# Substitutions in a nanobody against nucleoside 2-deoxyribosyltransferase

The target was nucleoside 2-deoxyribosyltransferase from Bacteroidota.

Target sequence: MKAYISISYQKRRSLNTAITAIMTVLEEHQIESLVFVDQHKFEPEQEQEMMQAALASLDQCDILIAETSHKGIGIGIEAGYAKAKQKPVVYLRHKESEHSTTLSGVSDYAVIYKSADDLQQQLHNVVKEILLQPVAVASNS

Starting nanobody, numbered sequentially along the chain: QVQLVESGGGLVQAEGSLRLSCLVSGDDFEYGNLGWYRQAPGKQREFVARINFNDRPEYADSVRGRFTISKDNSKKTLYLQMGSLQPEDTAVYYCRLLRSGEYWGQGTQVTVSS

Folding the sequences together gives this model.
Amino acid sequence: MKAYISISYQKRRSLNTAITAIMTVLEEHQIESLVFVDQHKFEPEQEQEMMQAALASLDQCDILIAETSHKGIGIGIEAGYAKAKQKPVVYLRHKESEHSTTLSGVSDYAVIYKSADDLQQQLHNVVKEILLQPVAVASNS
Amino acid sequence: QVQLVESGGGLVQAEGSLRLSCLVSGDDFEYGNLGWYRQAPGKQREFVARINFNDRPEYADSVRGRFTISKDNSKKTLYLQMGSLQPEDTAVYYCRLLRSGEYWGQGTQVTVSS
Repeated sequence: MKAYISISYQKRRSLNTAITAIMTVLEEHQIESLVFVDQHKFEPEQEQEMMQAALASLDQCDILIAETSHKGIGIGIEAGYAKAKQKPVVYLRHKESEHSTTLSGVSDYAVIYKSADDLQQQLHNVVKEILLQPVAVASNS
Repeated sequence: QVQLVESGGGLVQAEGSLRLSCLVSGDDFEYGNLGWYRQAPGKQREFVARINFNDRPEYADSVRGRFTISKDNSKKTLYLQMGSLQPEDTAVYYCRLLRSGEYWGQGTQVTVSS
């Protein structure tokens, strides 16, 4: 199982603590993580190639985690694409960051965190719930 | 300090209806994953219904079409409307909140007489 971590390219460095926390939780659940902005380098002129590569990478993932503490149009496009492909979408942000009605509205789960430890606790519970999908565990069959 | 308090249980005849309520204290209600579980004597606790923060419900097959889960963010209250009740629905019903931790109420008894 593989998770796409969608974040602001421009603010990636300020999010290192949050991304590390996310990747720690995913590793504990044996889920491979992909941080697209960390693995690819594109010039401004390569916007078509960049988005094609991002969506192709997302096609290979099962979950999208949208770190929206710093908003970006790219995060919205990727979350909308994941939702259209019926992949679980996690809306994730710092408690004091600006709320995104658009990202929240397409998401299936939310992690509004106040610290790296709180992020890990909440995301751990969300991942457990995702792994228990699909139809309720109450089926006796 | 998250606390969940269930109410609305009681004795009802088969084919009757009940509405359960779960009042949640604390700040975890709005974006939490909320649900109802039940436990009959001598059985394991089982899933009944859940609702995500965007109001998307899911139901156990045994209750689909008979039970309706809902919530009211302004009142911090989760509901379970139970219709067409049968004796096998007899159980203690528990409210569950999942967000920063996993929190459970103390339960409310539902007894369905034949």

All structures and binding effects here were computed, not measured.

## Round 1: Arg99Glu

Swapped into the starting design, Arg99Glu impaired predicted binding. In CDR3, Arg99 had hydrogen-bonded to the target's Gln122, Asn125 and Ile112 backbone. The variant could not be placed reliably, perhaps because a shorter, acidic side chain could not donate the same bonds. The starting design remained the current lead.

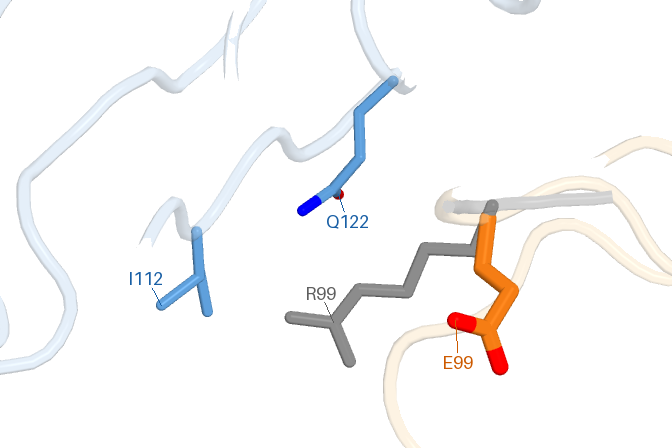
Arg99Glu near target Ile112 and Gln122, with the old side chain gray, the new one orange and target residues blue. Here and below, any dashes link polar atoms that lie close in one sampled model; the text goes by what most predictions agree on, which may be fewer bonds.

## Round 2: Arg50Glu

The predicted verdict on Arg50Glu was weaker binding. Arg50, in CDR2, had formed a salt bridge with the target's Glu129. Reversing the charge probably replaced attraction with repulsion, although the variant's position was uncertain. Arginine stayed.

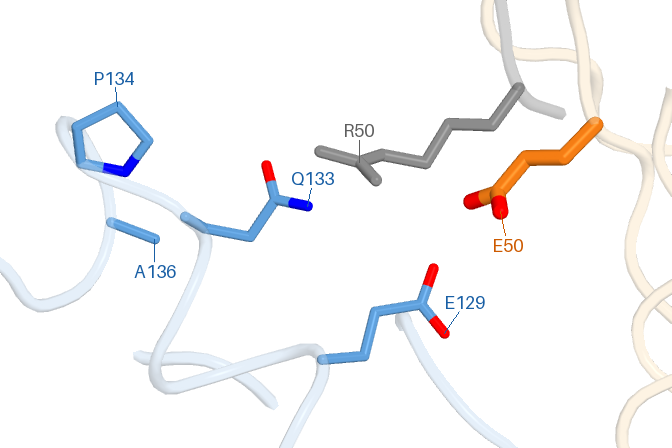
Arg50Glu near target Glu129, Gln133, Pro134 and Ala136.

## Round 3: Leu98Val

With Leu98Val, predicted affinity climbed. Leucine in this CDR3 position had rested against the target's helical Asn125, whereas valine also met Glu129. Elsewhere, binder Asn33 gained contact with target Tyr109, and binder Arg99 lost its packing against target Gln122. The smaller side chain may have let the surfaces settle together. This variant became the current lead.

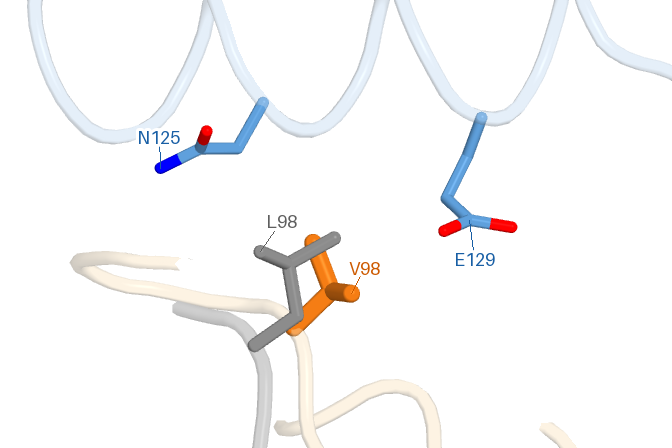
Leu98Val beside target Asn125 and Glu129.

## Round 4: Tyr31Ser

Introduced into the current lead, Tyr31Ser severely impaired predicted binding. The CDR1 tyrosine had lain against the target's strand residues Ala110 and Ile112. Small, polar serine presumably could not cover this hydrophobic patch, and no dependable complex emerged. Tyrosine was retained.

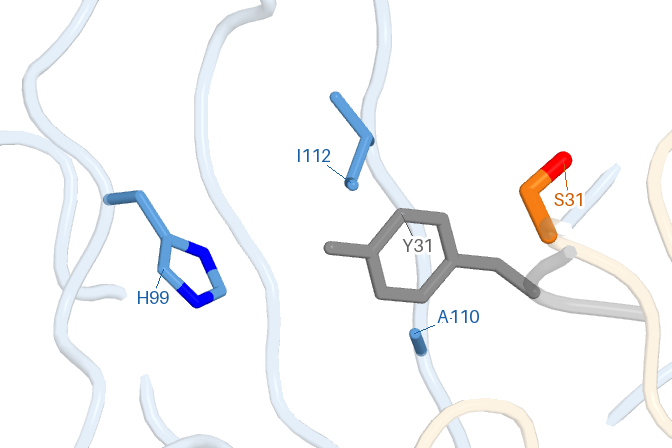
Tyr31Ser near target His99, Ala110 and Ile112.

## Round 5: Arg50Ser

For Arg50Ser, computed binding worsened. Arginine had paired with the target's Glu129 and leaned on Pro134, while the variant's placement was unresolved. Since a neutral replacement also fared poorly, losing arginine's charge or reach seemed costly even without repulsion. The substitution was dropped.

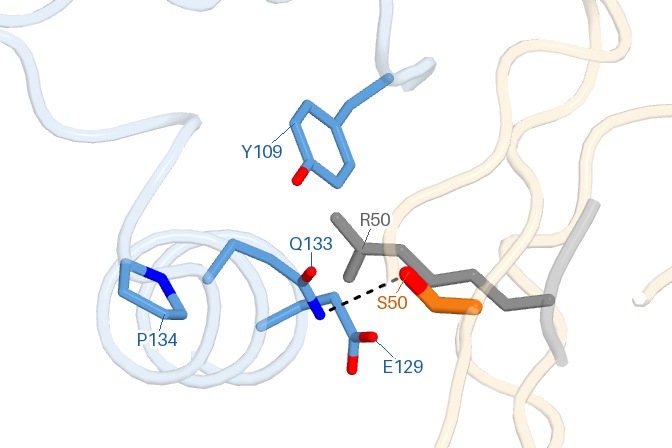
Arg50Ser near target Tyr109, Glu129, Gln133 and Pro134.

## Round 6: Asn54Asp

Where Asn54Asp was made, predicted affinity fell steeply. The CDR2 asparagine had hydrogen-bonded to the target's backbone at Ser104 and Ser107. Aspartate has nearly the same shape but lacks the amide donor, so it may have held a charge against backbone oxygens. No trustworthy arrangement was found, and asparagine stayed.

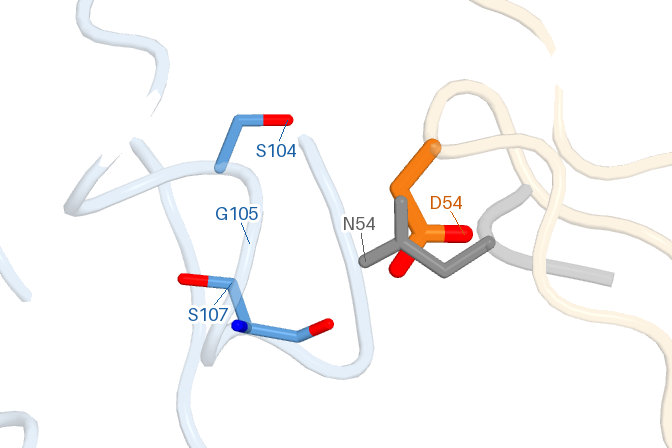
Asn54Asp near target Ser104, Gly105 and Ser107.

## Round 7: Tyr31Phe

Swapped into the current lead, Tyr31Phe left predicted binding about the same. Phenylalanine kept the contacts with target Ala110 and Ile112 and added His99, while binder Arg56 gained a hydrogen bond to the target's Ser107 backbone. The ring evidently mattered more than its hydroxyl. Without a clear gain, Tyr31 remained.

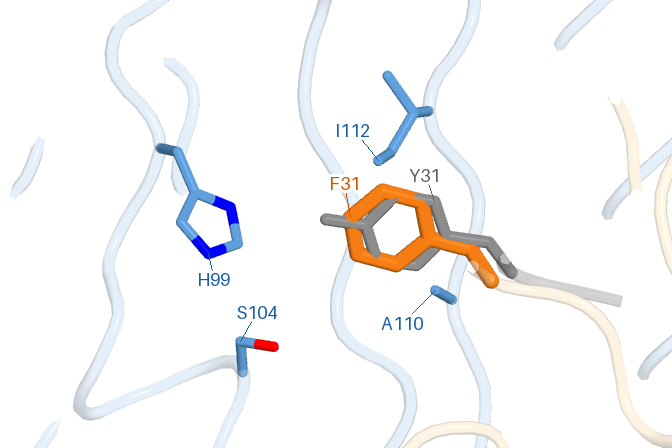
Tyr31Phe near target His99, Ser104, Ala110 and Ile112.

## Round 8: Val98Ile and Arg99Met

The predicted verdict on Val98Ile with Arg99Met was poorer binding. Val98 had fitted against target Asn125 and Glu129, and Arg99 had hydrogen-bonded to target Gln122. Isoleucine added bulk and methionine removed a polar tip, so either could have been responsible. The variant's geometry was uncertain, and neither was kept.

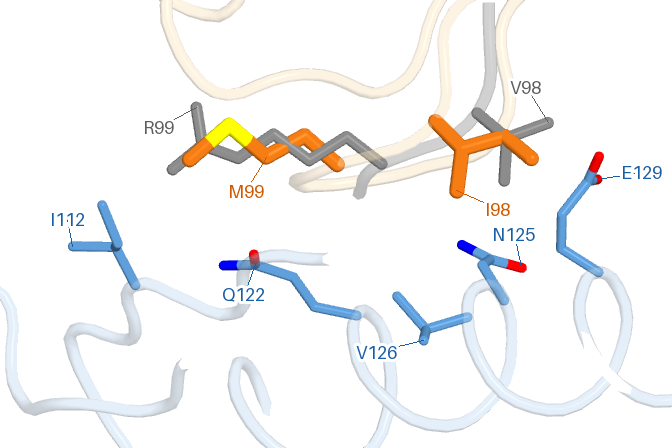
Val98Ile and Arg99Met near target Ile112, Gln122, Asn125, Val126 and Glu129.

## Round 9: Arg50Ile and Glu58Tyr

With Arg50Ile and Glu58Tyr, predicted affinity slipped. Glu58, in CDR2, had only grazed the target's Pro134, whereas Arg50 had bridged to Glu129. Losing that bridge fitted the earlier results, but tyrosine's share could not be separated, and the complex was poorly defined. Both were discarded.

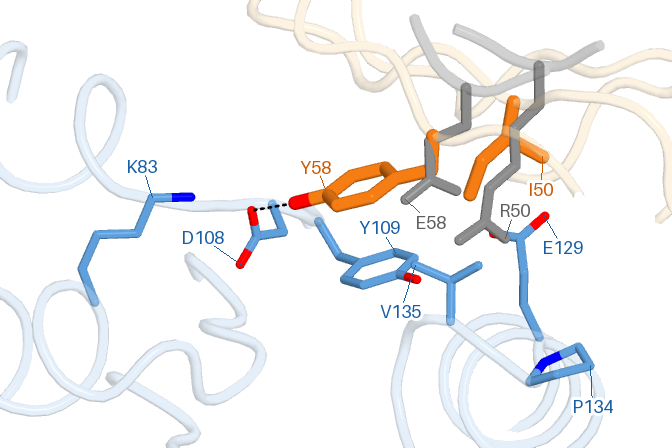
Arg50Ile and Glu58Tyr near target Lys83, Asp108, Tyr109, Glu129, Pro134 and Val135.

## Round 10: Arg99Tyr

Placed in the current lead, Arg99Tyr scarcely altered predicted binding. Tyrosine preserved the hydrogen bond to target Gln122 and the main-chain bond to Asn125, and also lay against Gln122. A long side chain able to donate a hydrogen bond apparently sufficed without positive charge. Arg99 nevertheless stayed.

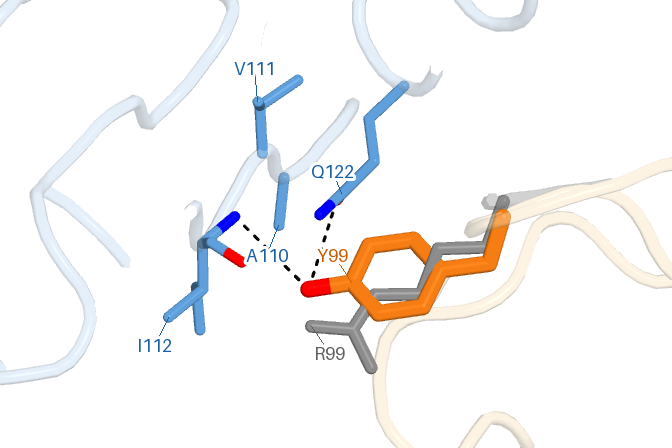
Arg99Tyr near target Ala110, Val111, Ile112 and Gln122.

## Round 11: Phe53Arg

For Phe53Arg, computed binding worsened. This CDR2 ring had spread across the target's Ser104 and the stretch from Ser107 to Ala110. Flexible, charged arginine probably could not replace that broad surface, even with target Asp108 nearby. Its placement was unreliable, and phenylalanine was retained.

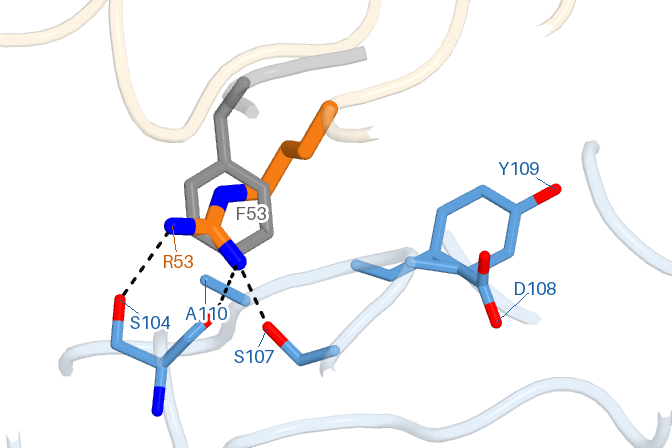
Phe53Arg near target Ser104, Ser107, Asp108, Tyr109 and Ala110.

## Round 12: Asn33Thr and Asn54Glu

Where Asn33Thr and Asn54Glu were made together, predicted affinity rose. In CDR1, Thr33 only brushed target Tyr109 and Glu129, whereas asparagine had rested on Tyr109. Glu54 exchanged the old backbone bonds for a hydrogen bond to target Ser104 and contact with Ser104 and Gly105. Binder Asn52 and Arg99 gained bonds to the target backbone at Asp108 and Ile112, respectively, and binder Phe53 reached target Tyr91.

Glutamate's extra length may have allowed a fit unavailable to aspartate, but neither substitution could be credited alone. The pair entered the current lead.

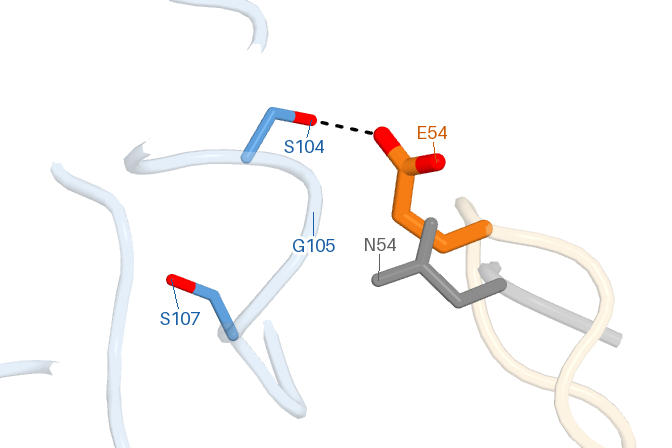
Asn54Glu beside target Ser104, Gly105 and Ser107.

## Round 13: Thr33Glu and Glu58Asp

Swapped into the current lead, Thr33Glu and Glu58Asp greatly impaired predicted binding. Glu58 had made no lasting target contact, while Thr33 had sat near the target's Tyr109 and Glu129. Repulsion between the new glutamate and Glu129 was plausible, but the paired changes and uncertain geometry left the cause open. Neither was adopted.

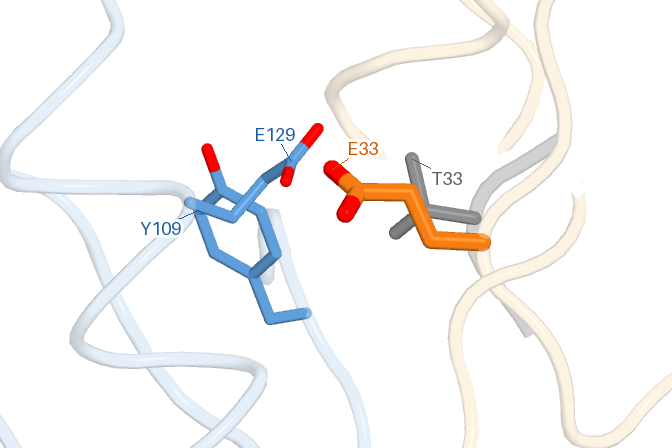
Thr33Glu, laid onto the earlier design's pose, near target Tyr109 and Glu129.

## Round 14: Tyr31Trp and Arg99Thr

The predicted verdict on Tyr31Trp with Arg99Thr was much weaker binding. Both original residues had contacted the target's Ile112, with Tyr31 also covering Ala110 and Arg99 bonding to Gln122. Tryptophan may have been too large, or threonine too short. No convincing complex was obtained, and both were set aside.

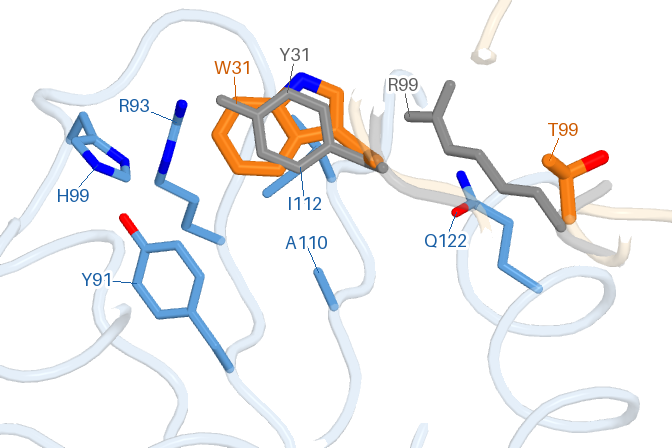
Tyr31Trp and Arg99Thr near target Tyr91, Arg93, His99, Ala110, Ile112 and Gln122.

## Round 15: Ser100Arg

With Ser100Arg, predicted affinity climbed sharply. The CDR3 serine had hydrogen-bonded to target Gln121 and Asn125 through its main chain. Arginine kept those bonds, lay along the target's Gln121 and Gln122, and formed a salt bridge with Asp118. Its length and charge apparently suited this helix face, and the variant became the current lead.

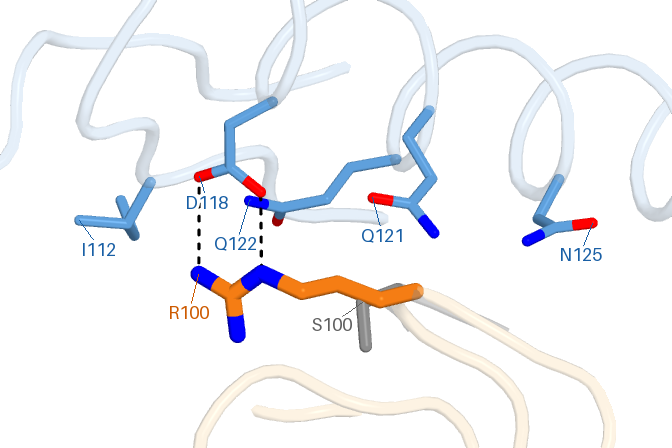
Ser100Arg near target Ile112, Asp118, Gln121, Gln122 and Asn125.

## Round 16: Glu54Asn and Arg100Ser

Restoring two earlier residues, Glu54Asn and Arg100Ser strongly impaired predicted binding. Asn54 recovered its bonds to the target backbone at Ser104 and Ser107, but Ser100 lost the bridge to target Asp118 and the packing along the helix. Binder Phe53 and Arg99 also lost packing against target Tyr91 and Gln122, respectively. Round 15 suggested that removing Arg100 explained much of the decline. Both reversions were rejected.

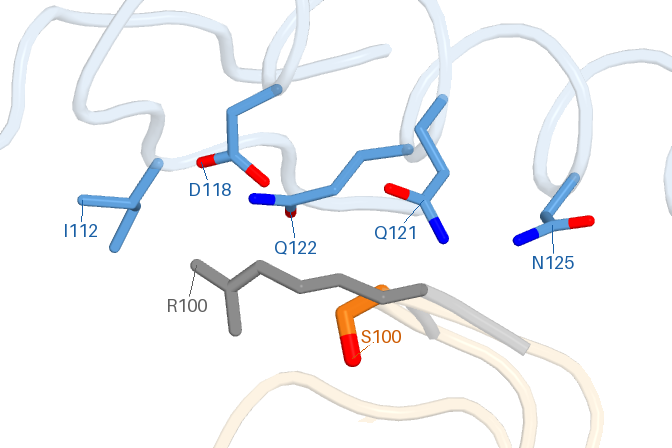
Arg100Ser near target Ile112, Asp118, Gln121, Gln122 and Asn125.

## The resulting design

The best design came from round 15 and carried Asn33Thr, Asn54Glu, Leu98Val and Ser100Arg. It had a confidently modelled interface and far better predicted binding than the start.

Final sequence: QVQLVESGGGLVQAEGSLRLSCLVSGDDFEYGTLGWYRQAPGKQREFVARINFEDRPEYADSVRGRFTISKDNSKKTLYLQMGSLQPEDTAVYYCRLVRRGEYWGQGTQVTVSS

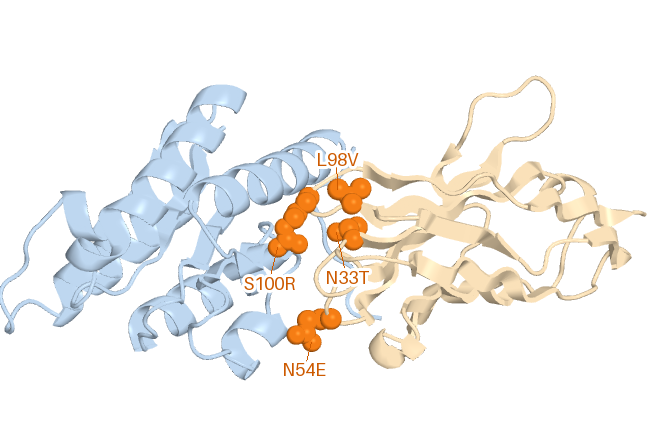
The final complex, with the target pale blue, the binder pale orange and side chains that differ from the start as orange spheres.

## What the predictions favored

Along the target's helix, the predictions favored arginine at binder position 100 to reach Asp118, compact valine at 98 against Asn125 and Glu129, and a long hydrogen-bond donor, arginine or tyrosine, at 99 beside Gln122. Binder Arg96 and Arg56 paired with target Glu129 and Asp108, although neither was varied. Arg50 made no steady contact in the final model, yet every earlier variant replacing it fared worse.

Over the target's strand, the predictions favored aromatic rings: tyrosine or phenylalanine at binder position 31 against Ala110 and Ile112, and phenylalanine at 53 across Ser107 to Ala110. Glu54 beside target Ser104 was favored together with Thr33.

They argued against serine at binder position 31, arginine at 53, aspartate at 54 and glutamate at 50 or 99. Glutamate at 33, tryptophan at 31, isoleucine at 98 and methionine or threonine at 99 were also suspect, though only on evidence from paired substitutions.